# Single replacements in a minibinder against an ArsR family regulator

The target was an ArsR family transcriptional regulator from Spirochaetaceae, possibly a single domain of it, and the binder was an 80-residue minibinder.

Target sequence: MERSDLLRAEVRAGVLKAMAHPTRIYIVDLIHRTGQHCVQDLSLQVGVDASTISRHLSLLKHAGILTDRKEGTTVYYSLGCDCIGEFMTGLEKVVLAKQARENRLLESLLDRG

Starting binder sequence: GSLLDDLRQAAKDEGKEEGNPEFAEELYEAQKAVLQENGVYSSSEDMKYDFMLAHDNAVYEGVSPEDLAAEIRAIIAKYQ

Folding the sequences together gives this model.
Amino acid sequence: MERSDLLRAEVRAGVLKAMAHPTRIYIVDLIHRTGQHCVQDLSLQVGVDASTISRHLSLLKHAGILTDRKEGTTVYYSLGCDCIGEFMTGLEKVVLAKQARENRLLESLLDRG
Amino acid sequence: GSLLDDLRQAAKDEGKEEGNPEFAEELYEAQKAVLQENGVYSSSEDMKYDFMLAHDNAVYEGVSPEDLAAEIRAIIAKYQ
Repeated sequence: MERSDLLRAEVRAGVLKAMAHPTRIYIVDLIHRTGQHCVQDLSLQVGVDASTISRHLSLLKHAGILTDRKEGTTVYYSLGCDCIGEFMTGLEKVVLAKQARENRLLESLLDRG
Repeated sequence: GSLLDDLRQAAKDEGKEEGNPEFAEELYEAQKAVLQENGVYSSSEDMKYDFMLAHDNAVYEGVSPEDLAAEIRAIIAKYQ
């Protein structure tokens, strides 16, 4: 593996590590579906306290997945790249395909009377 | 304000979120031990977020203190 290829893979892995938490996935999906939110909105909708939301947002922002904009005294978070939505859609397709395969395997293993 | 203060606060928040504060503290102590052993008392923002992600995901996934320690050593090596 060439060194430049390895470095590119490490950068991509870093972005994926930032998304590899159910709370962070939920936040990204919510922003994708409903638009920008502030910490207080996300705390209410996600059901975790504001300090926890702020930490997850900091991790997502640092990875480039979200961006923020200050408006008055409030900070709003939105997707850093429109492509994040396509990624979320692709991830859902992987999950559904895996489920469908497991269901077919279960059906074939069960002796139907 | 310090690196360890920031990491400790993040660990407390993740432990509370996961309902497993004792495990999150155990993982933080393993992380702290590696940082102190290697003389890491401050870091760049990139390095700090790598540490925070490693601990955060370890609590969620149930990663052992030994495996987290190995990951923290790898992060330190990445920035040397």

The site on the target was largely helical. It offered positive charge at Arg24 and Arg55, hydrogen-bonding groups at His21, Thr23, Thr52, His56 and His62, and nonpolar surface at Ala18, Pro22 and Leu59. The starting binder met it with Glu14, Lys16 and Glu17 from helix 1, and with Asp46, Tyr49, Met52, Leu53, Asp56, Asn57 and Tyr60 from helix 3.

All structures and outcomes here were computed, and none was confirmed by experiment. Each mutant carried one replacement in the best design so far and was compared with that design.

## Glu17Asp

Glu17Asp, in binder helix 1, lowered the predicted affinity. The glutamate had hydrogen-bonded to target Thr23 and His56, rested against Val48, Thr52 and His56, and formed a salt bridge with Arg55. Aspartate kept the hydrogen bonds and the Thr52 contact but lost the rest. It carries the same charge on a chain one carbon shorter, so reach probably mattered. Glu17 was kept.

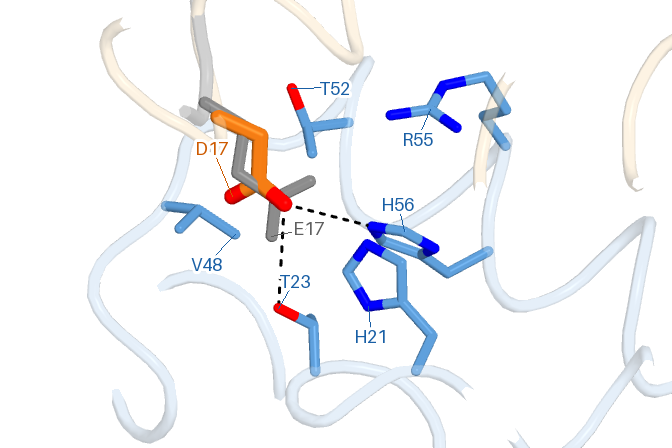
Glu17Asp beside target Thr23, Thr52, Arg55 and His56, with the old side chain in gray, the new one in orange and target residues in blue. In every panel, a dashed line is a polar contact in that particular model; the text counts only contacts that most of the models share.

## Glu17Tyr

The Glu17Tyr mutant ranked far worse than the starting design and was dropped. The model could not place it reliably, so its contacts were unknown. A bulky, neutral ring was presumably a poor substitute for a carboxylate among target Thr23, Arg55 and His56.

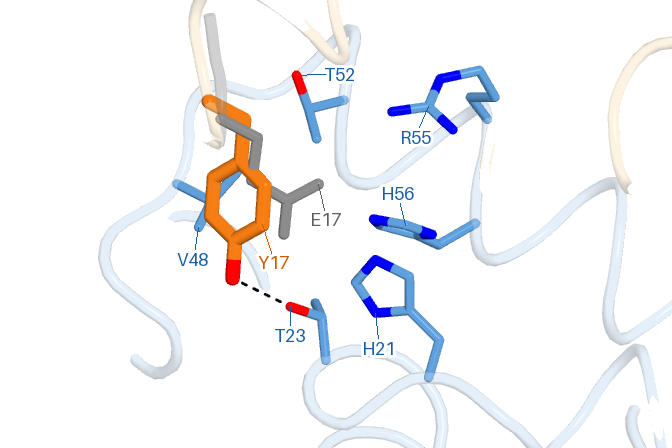
Glu17Tyr, shown with target Thr23, Thr52, Arg55 and His56.

## Glu17Lys

With Glu17Lys, the design was far less likely to bind, by the model. Again no dependable pose emerged. Lysine is long but positive, and repulsion from target Arg55, the glutamate's former partner, was a plausible cause. The starting design remained the best so far.

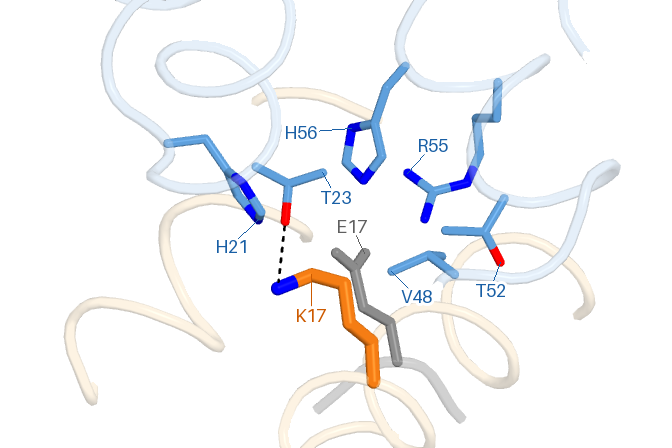
Glu17Lys, shown with target Thr23, Thr52, Arg55 and His56.

## Tyr49Phe

Tyr49Phe, in binder helix 3, left the predicted affinity about the same. Both rings lay against target Ser58, Leu59 and His62. Phenylalanine lacks only the hydroxyl of tyrosine, so that group appeared to contribute little. A tie did not displace the best design so far, and Tyr49 stayed.

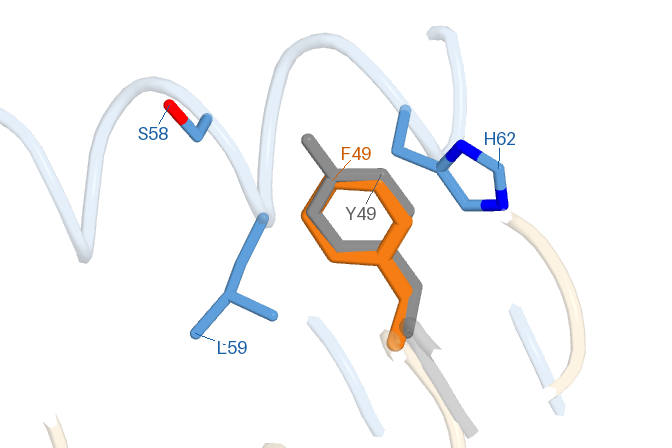
Tyr49Phe next to target Ser58, Leu59 and His62.

## Asp46Asn

The helix 3 mutant Asp46Asn ranked about level with the starting design and was not adopted. Asparagine preserved the aspartate's hydrogen bond to target His62 and also leaned against that residue. Elsewhere, binder Glu18 gained a hydrogen bond to target His21, while binder Tyr49 lost touch with target Leu59. A neutral amide of similar size served about equally well, suggesting that the charge was dispensable.

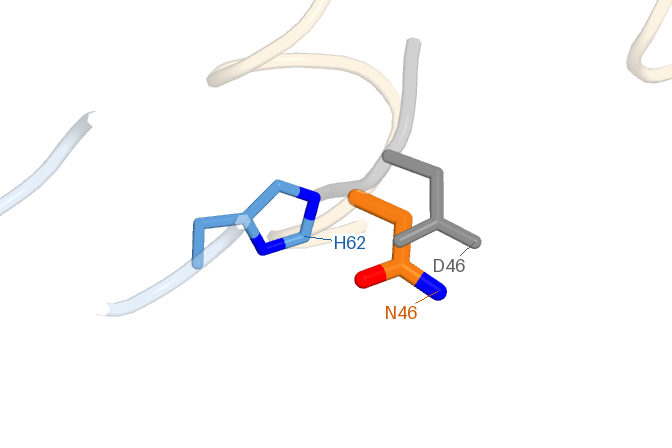
Asp46Asn next to target His62.

## Tyr60Met

Tyr60Met, farther along helix 3, made little difference to the predicted affinity. Tyrosine had covered target His21 and Pro22, whereas methionine reached only His21. Binder Glu14 lost its hydrogen bond to target His21, and binder Asn57 lost its bonds to target Arg24 and the Lys17 backbone. In exchange, binder Asp13 and Glu14 settled against target Ser51 and Arg55, respectively, and binder Glu18 bonded to target His21. These changes may have cancelled out. Tyr60 was retained.

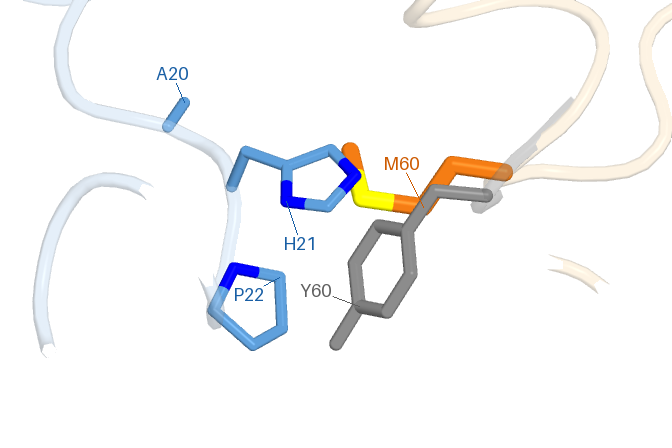
Tyr60Met beside target Ala20, His21 and Pro22.

## Glu14Met

Glu14Met, in helix 1, raised the predicted affinity. The glutamate had made a hydrogen bond to target His21 and a salt bridge with Arg55. Methionine gave up both and lay against Arg55 instead. Binder Glu18 took over the bond to target His21, and binder Asp56 gained contact with target Leu59, while binder Tyr49 and Asn57 parted from target Leu59 and Arg24, respectively.

Arginine has a hydrocarbon stem as well as a charged tip. Since binder Glu17 and Asp56 already paired with target Arg55, a flexible nonpolar neighbour may have suited it better than another acid. Met14 was carried forward.

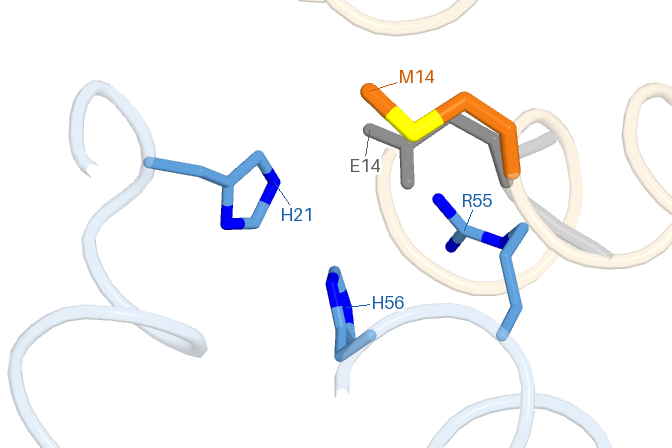
Glu14Met among target His21, Arg55 and His56.

## Leu53Lys

Adding Leu53Lys to helix 3 of the Met14 design made it rank far worse. Leucine had nestled against target Lys17, Ala18 and Leu59. Lysine kept only Ala18 of these and hydrogen-bonded to the backbone of target Gly14, while binder Asn57 regained its bond to target Arg24. The new bonds apparently could not repay the cost of replacing a well-fitted nonpolar group with a charged one. Leu53 stayed.

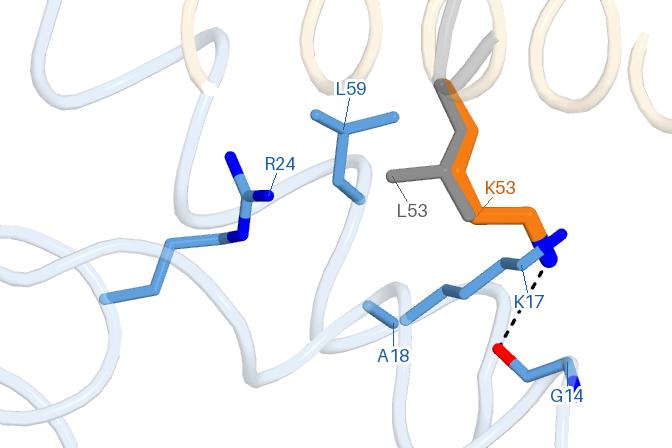
Leu53Lys with target Gly14, Lys17, Ala18, Arg24 and Leu59.

## Tyr60Leu

Predicted affinity was lower for Tyr60Leu, which was set aside. Leucine touched target His21 and Pro22 as tyrosine had, but binder Asp56 lost contact with target Leu59, and binder Asn57 lost its bond to the target Lys17 backbone. A branched side chain may have seated helix 3 less well than a flat ring or flexible methionine. That inference was tentative, because methionine, tried before Met14 was present, had lost the same backbone bond without penalty.

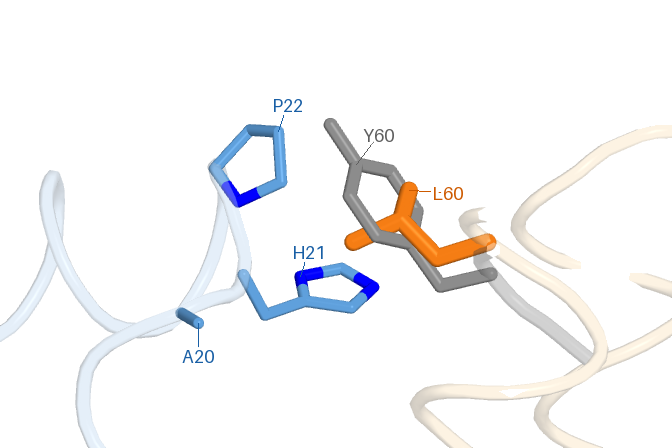
Tyr60Leu beside target Ala20, His21 and Pro22.

## Leu53Tyr

By the model, Leu53Tyr made binding far less likely. Tyrosine retained leucine's contacts with target Ala18 and Leu59 and added a hydrogen bond to the Leu59 backbone, but no longer touched target Lys17. Binder Asp56 and Asn57 lost their holds on target Leu59 and the Lys17 backbone, although binder Ala10, Met14 and Tyr49 gained contacts. The shifts across both helices suggested a ring too large for the space. The mutant was discarded.

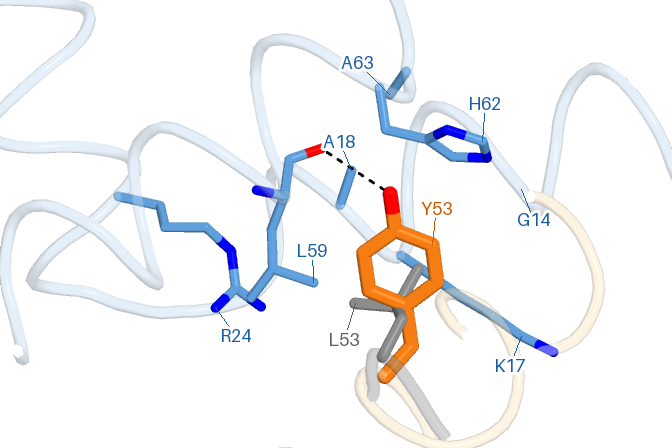
Leu53Tyr with target Lys17, Ala18, Leu59, His62 and Ala63.

## Glu17Asp alongside Met14

Glu17Asp, now made in the Met14 design, ranked far worse. This time aspartate only touched target Thr52, having lost the hydrogen bonds to Thr23 and His56 as well as the salt bridge with Arg55. A restored bond from binder Asn57 to target Arg24 did not compensate. Short reach was again the likely problem, and the larger penalty showed that the cost of a replacement can depend on its neighbours. Glu17 remained.

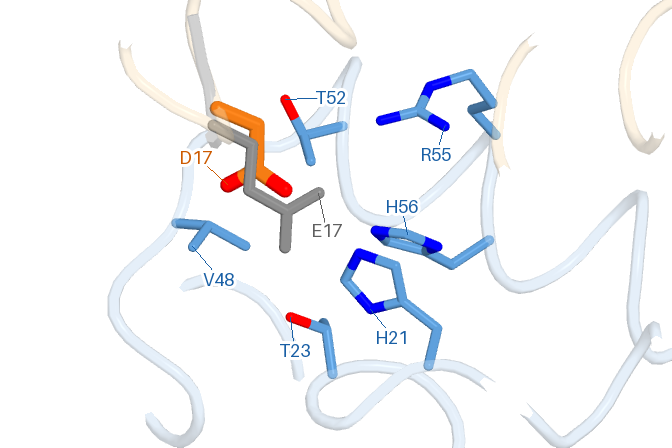
Glu17Asp, shown with target His21, Thr23, Thr52, Arg55 and His56.

## Asp46Ile

Asp46Ile gave a lower predicted affinity and was not kept. In the Met14 design, aspartate simply rested against target His62, and isoleucine did likewise, while binder Asn57 regained its bond to target Arg24. The contacts did not explain the decline. Taken with the tolerated asparagine, it hinted that this position preferred a small polar side chain.

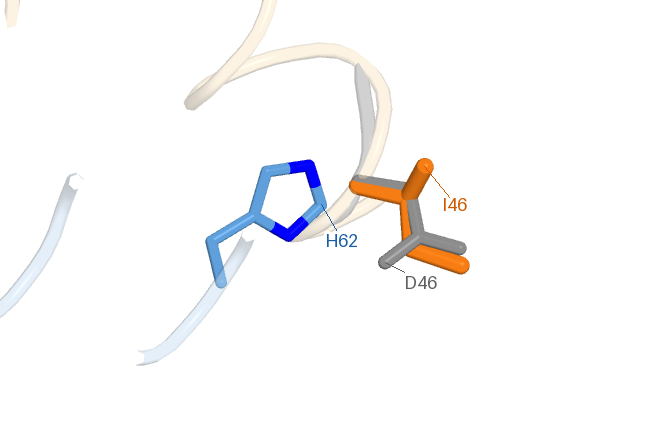
Asp46Ile next to target His62.

## Gln9Glu

With Gln9Glu in helix 1, the design was more likely to bind, by the model. Neither side chain made lasting contact with the target. One helical turn away, however, binder Asp13 now touched and hydrogen-bonded to target Thr52 and formed a salt bridge with Arg55. The effect was probably indirect: the added negative charge may have steered Asp13 toward the target, or complemented the site's positive charge from a distance. The mutant with Glu9 and Met14 became the best design so far.

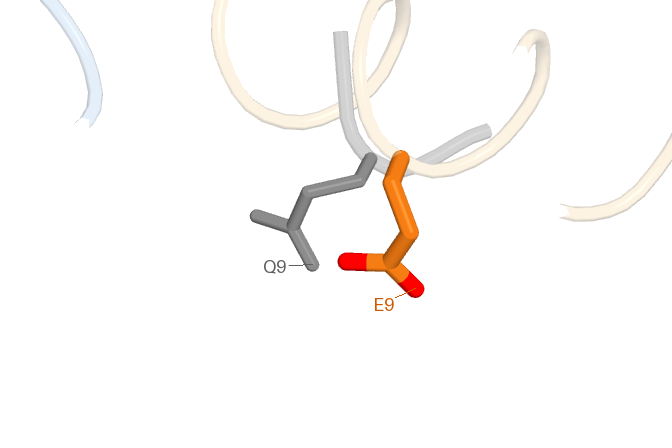
Gln9Glu, with no target residue close enough to be drawn.

## Asp56Ser

Asp56Ser, in helix 3, ranked about the same as the best design so far. Aspartate had formed salt bridges with target Arg24 and Arg55 and touched Leu59, whereas serine only hydrogen-bonded to Arg24. In helix 1, binder Ala10, Asp13 and Met14 gained contact with target Arg55, Ser51 and His56, respectively, while binder Asp13, Glu17 and Glu18 lost polar interactions. Perhaps the new packing offset the losses, or the salt bridges were worth little once the cost of shedding water was paid. Asp56 was left in place.

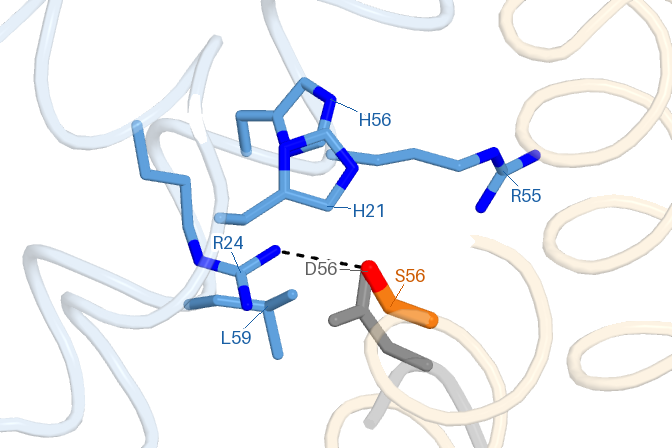
Asp56Ser among target Arg24, Arg55 and Leu59.

## Leu53Val

The predicted affinity fell with Leu53Val. Valine still met target Lys17 and Leu59 but no longer reached Ala18, and binder Asp56 lost contact with target Leu59. New contacts from binder Met14, Asp46 and Tyr49 did not make up the difference. Considered with lysine and tyrosine, valine suggested that this patch needed leucine's size and shape as well as its nonpolar character. Leu53 was kept.

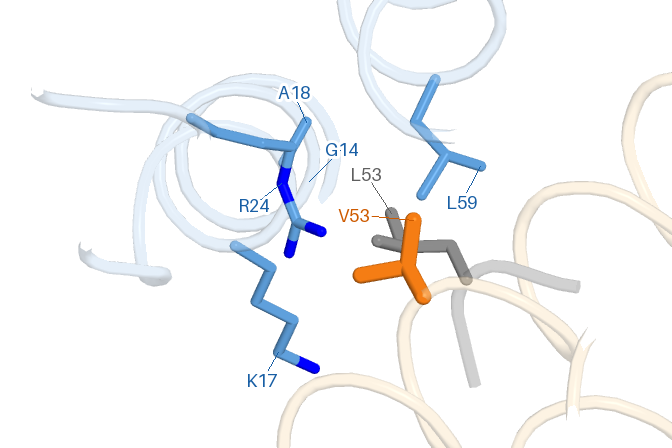
Leu53Val with target Lys17, Ala18 and Leu59.

## Tyr49Gln

The Tyr49Gln mutant ranked worse and was dropped. Glutamine preserved the contacts with target Ser58 and His62 and even added a hydrogen bond to Ser58, while binder Asn57 bonded to target Arg24. No lost contact accounted for the result. Because phenylalanine had been tolerated, the broad, rigid face of an aromatic ring seemed to be the useful feature.

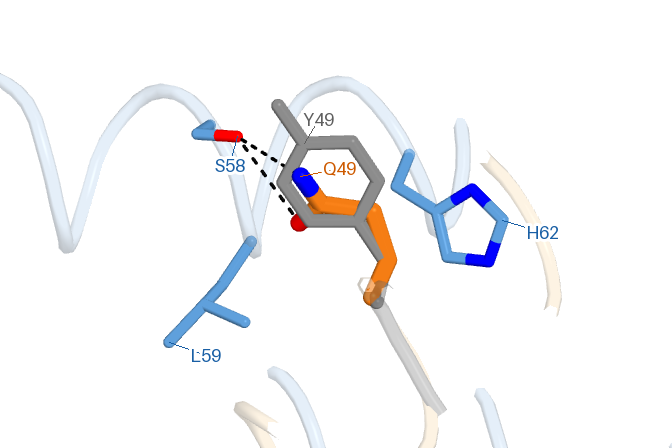
Tyr49Gln next to target Ser58, Leu59 and His62.

## Asn20Asp

Asn20Asp, in a binder loop, made binding less likely according to the model. Neither residue touched the target consistently, and the only change, a bond gained between binder Asn57 and target Arg24, offered no explanation. Extra negative charge evidently did not help at every position. Asn20 stayed.

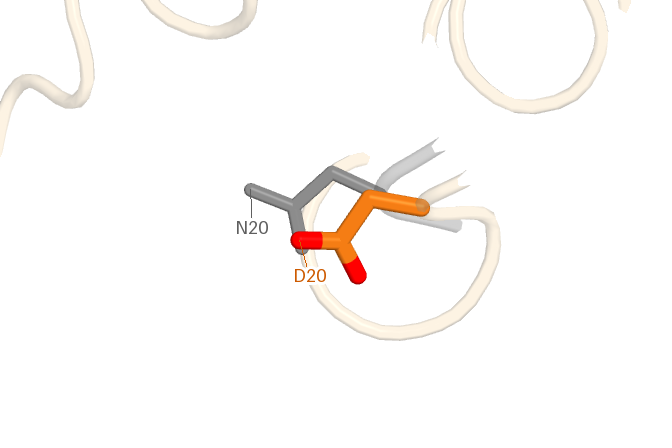
Asn20Asp, with no target residue near enough to appear.

## Val59Ala

Val59Ala, in binder helix 3, lowered the predicted affinity and was not adopted. Neither side chain had a stable contact with the target. Binder Asp46 traded its packing against target His62 for a hydrogen bond, and binder Asn57 lost its bond to the target Lys17 backbone. Valine may have helped support helix 3 within the binder, though these contacts could not establish that.

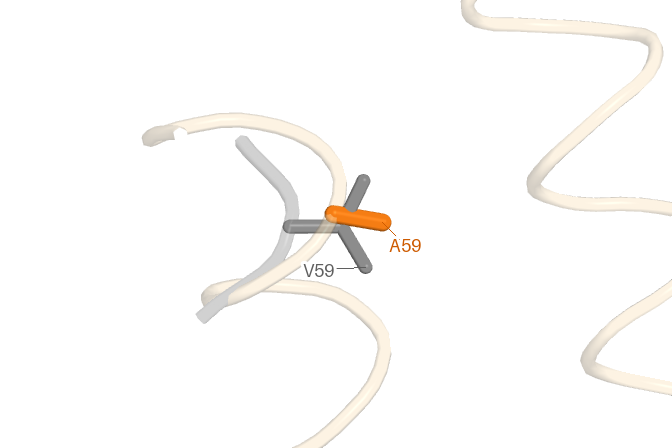
Val59Ala, with no target residue within drawing range.

## The design with Gln9Glu and Glu14Met

The best design overall carried Gln9Glu and Glu14Met. It ranked far better than the start, and its interface was predicted with confidence.

Final binder sequence: GSLLDDLREAAKDMGKEEGNPEFAEELYEAQKAVLQENGVYSSSEDMKYDFMLAHDNAVYEGVSPEDLAAEIRAIIAKYQ

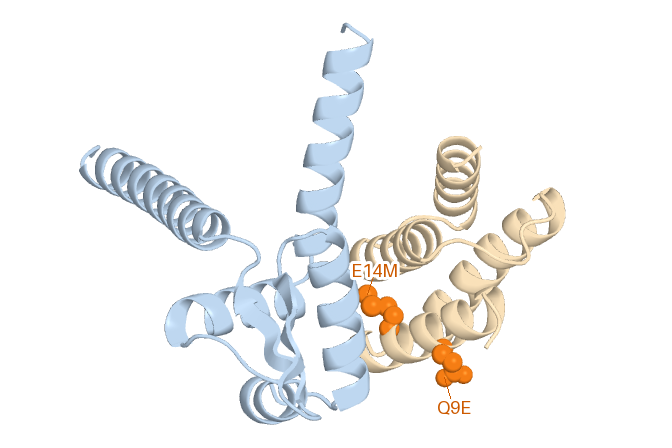
The whole final complex, with the target in pale blue, the binder in pale orange and the changed side chains, Glu9 and Met14, as orange spheres.

## What this target wants from a binder

On binder helix 1, the predictions favored glutamate at position 17, with the charge and length to engage target Thr23, Arg55 and His56 together. They also favored methionine at 14, lying against target Arg55, and glutamate at 9, outside the contact surface. Around these, binder Asp13 bonded to target Ser51, Thr52 and Arg55, binder Lys16 to target Asp49, and binder Glu18 to target His21. Those supporting residues were never replaced, nor was Glu71 of binder helix 4, which paired with target Lys17.

On helix 3, the predictions favored leucine at 53 against target Lys17, Ala18 and Leu59, an aromatic ring at 49 against target Ser58 and His62, and a small polar residue at 46. Binder position 56 accepted aspartate or serine, and position 60 accepted tyrosine or, in the starting design, methionine.

The changes most clearly to avoid were a shorter, aromatic or positive side chain at binder position 17, and a charged or oversized one at 53. The predictions also disfavored valine at 53, isoleucine at 46, glutamine at 49 and leucine at 60, as well as aspartate at 20 and alanine at 59 outside the interface. At positions 49 and 53, they favored a well-fitting ring or nonpolar side chain over an extra hydrogen bond.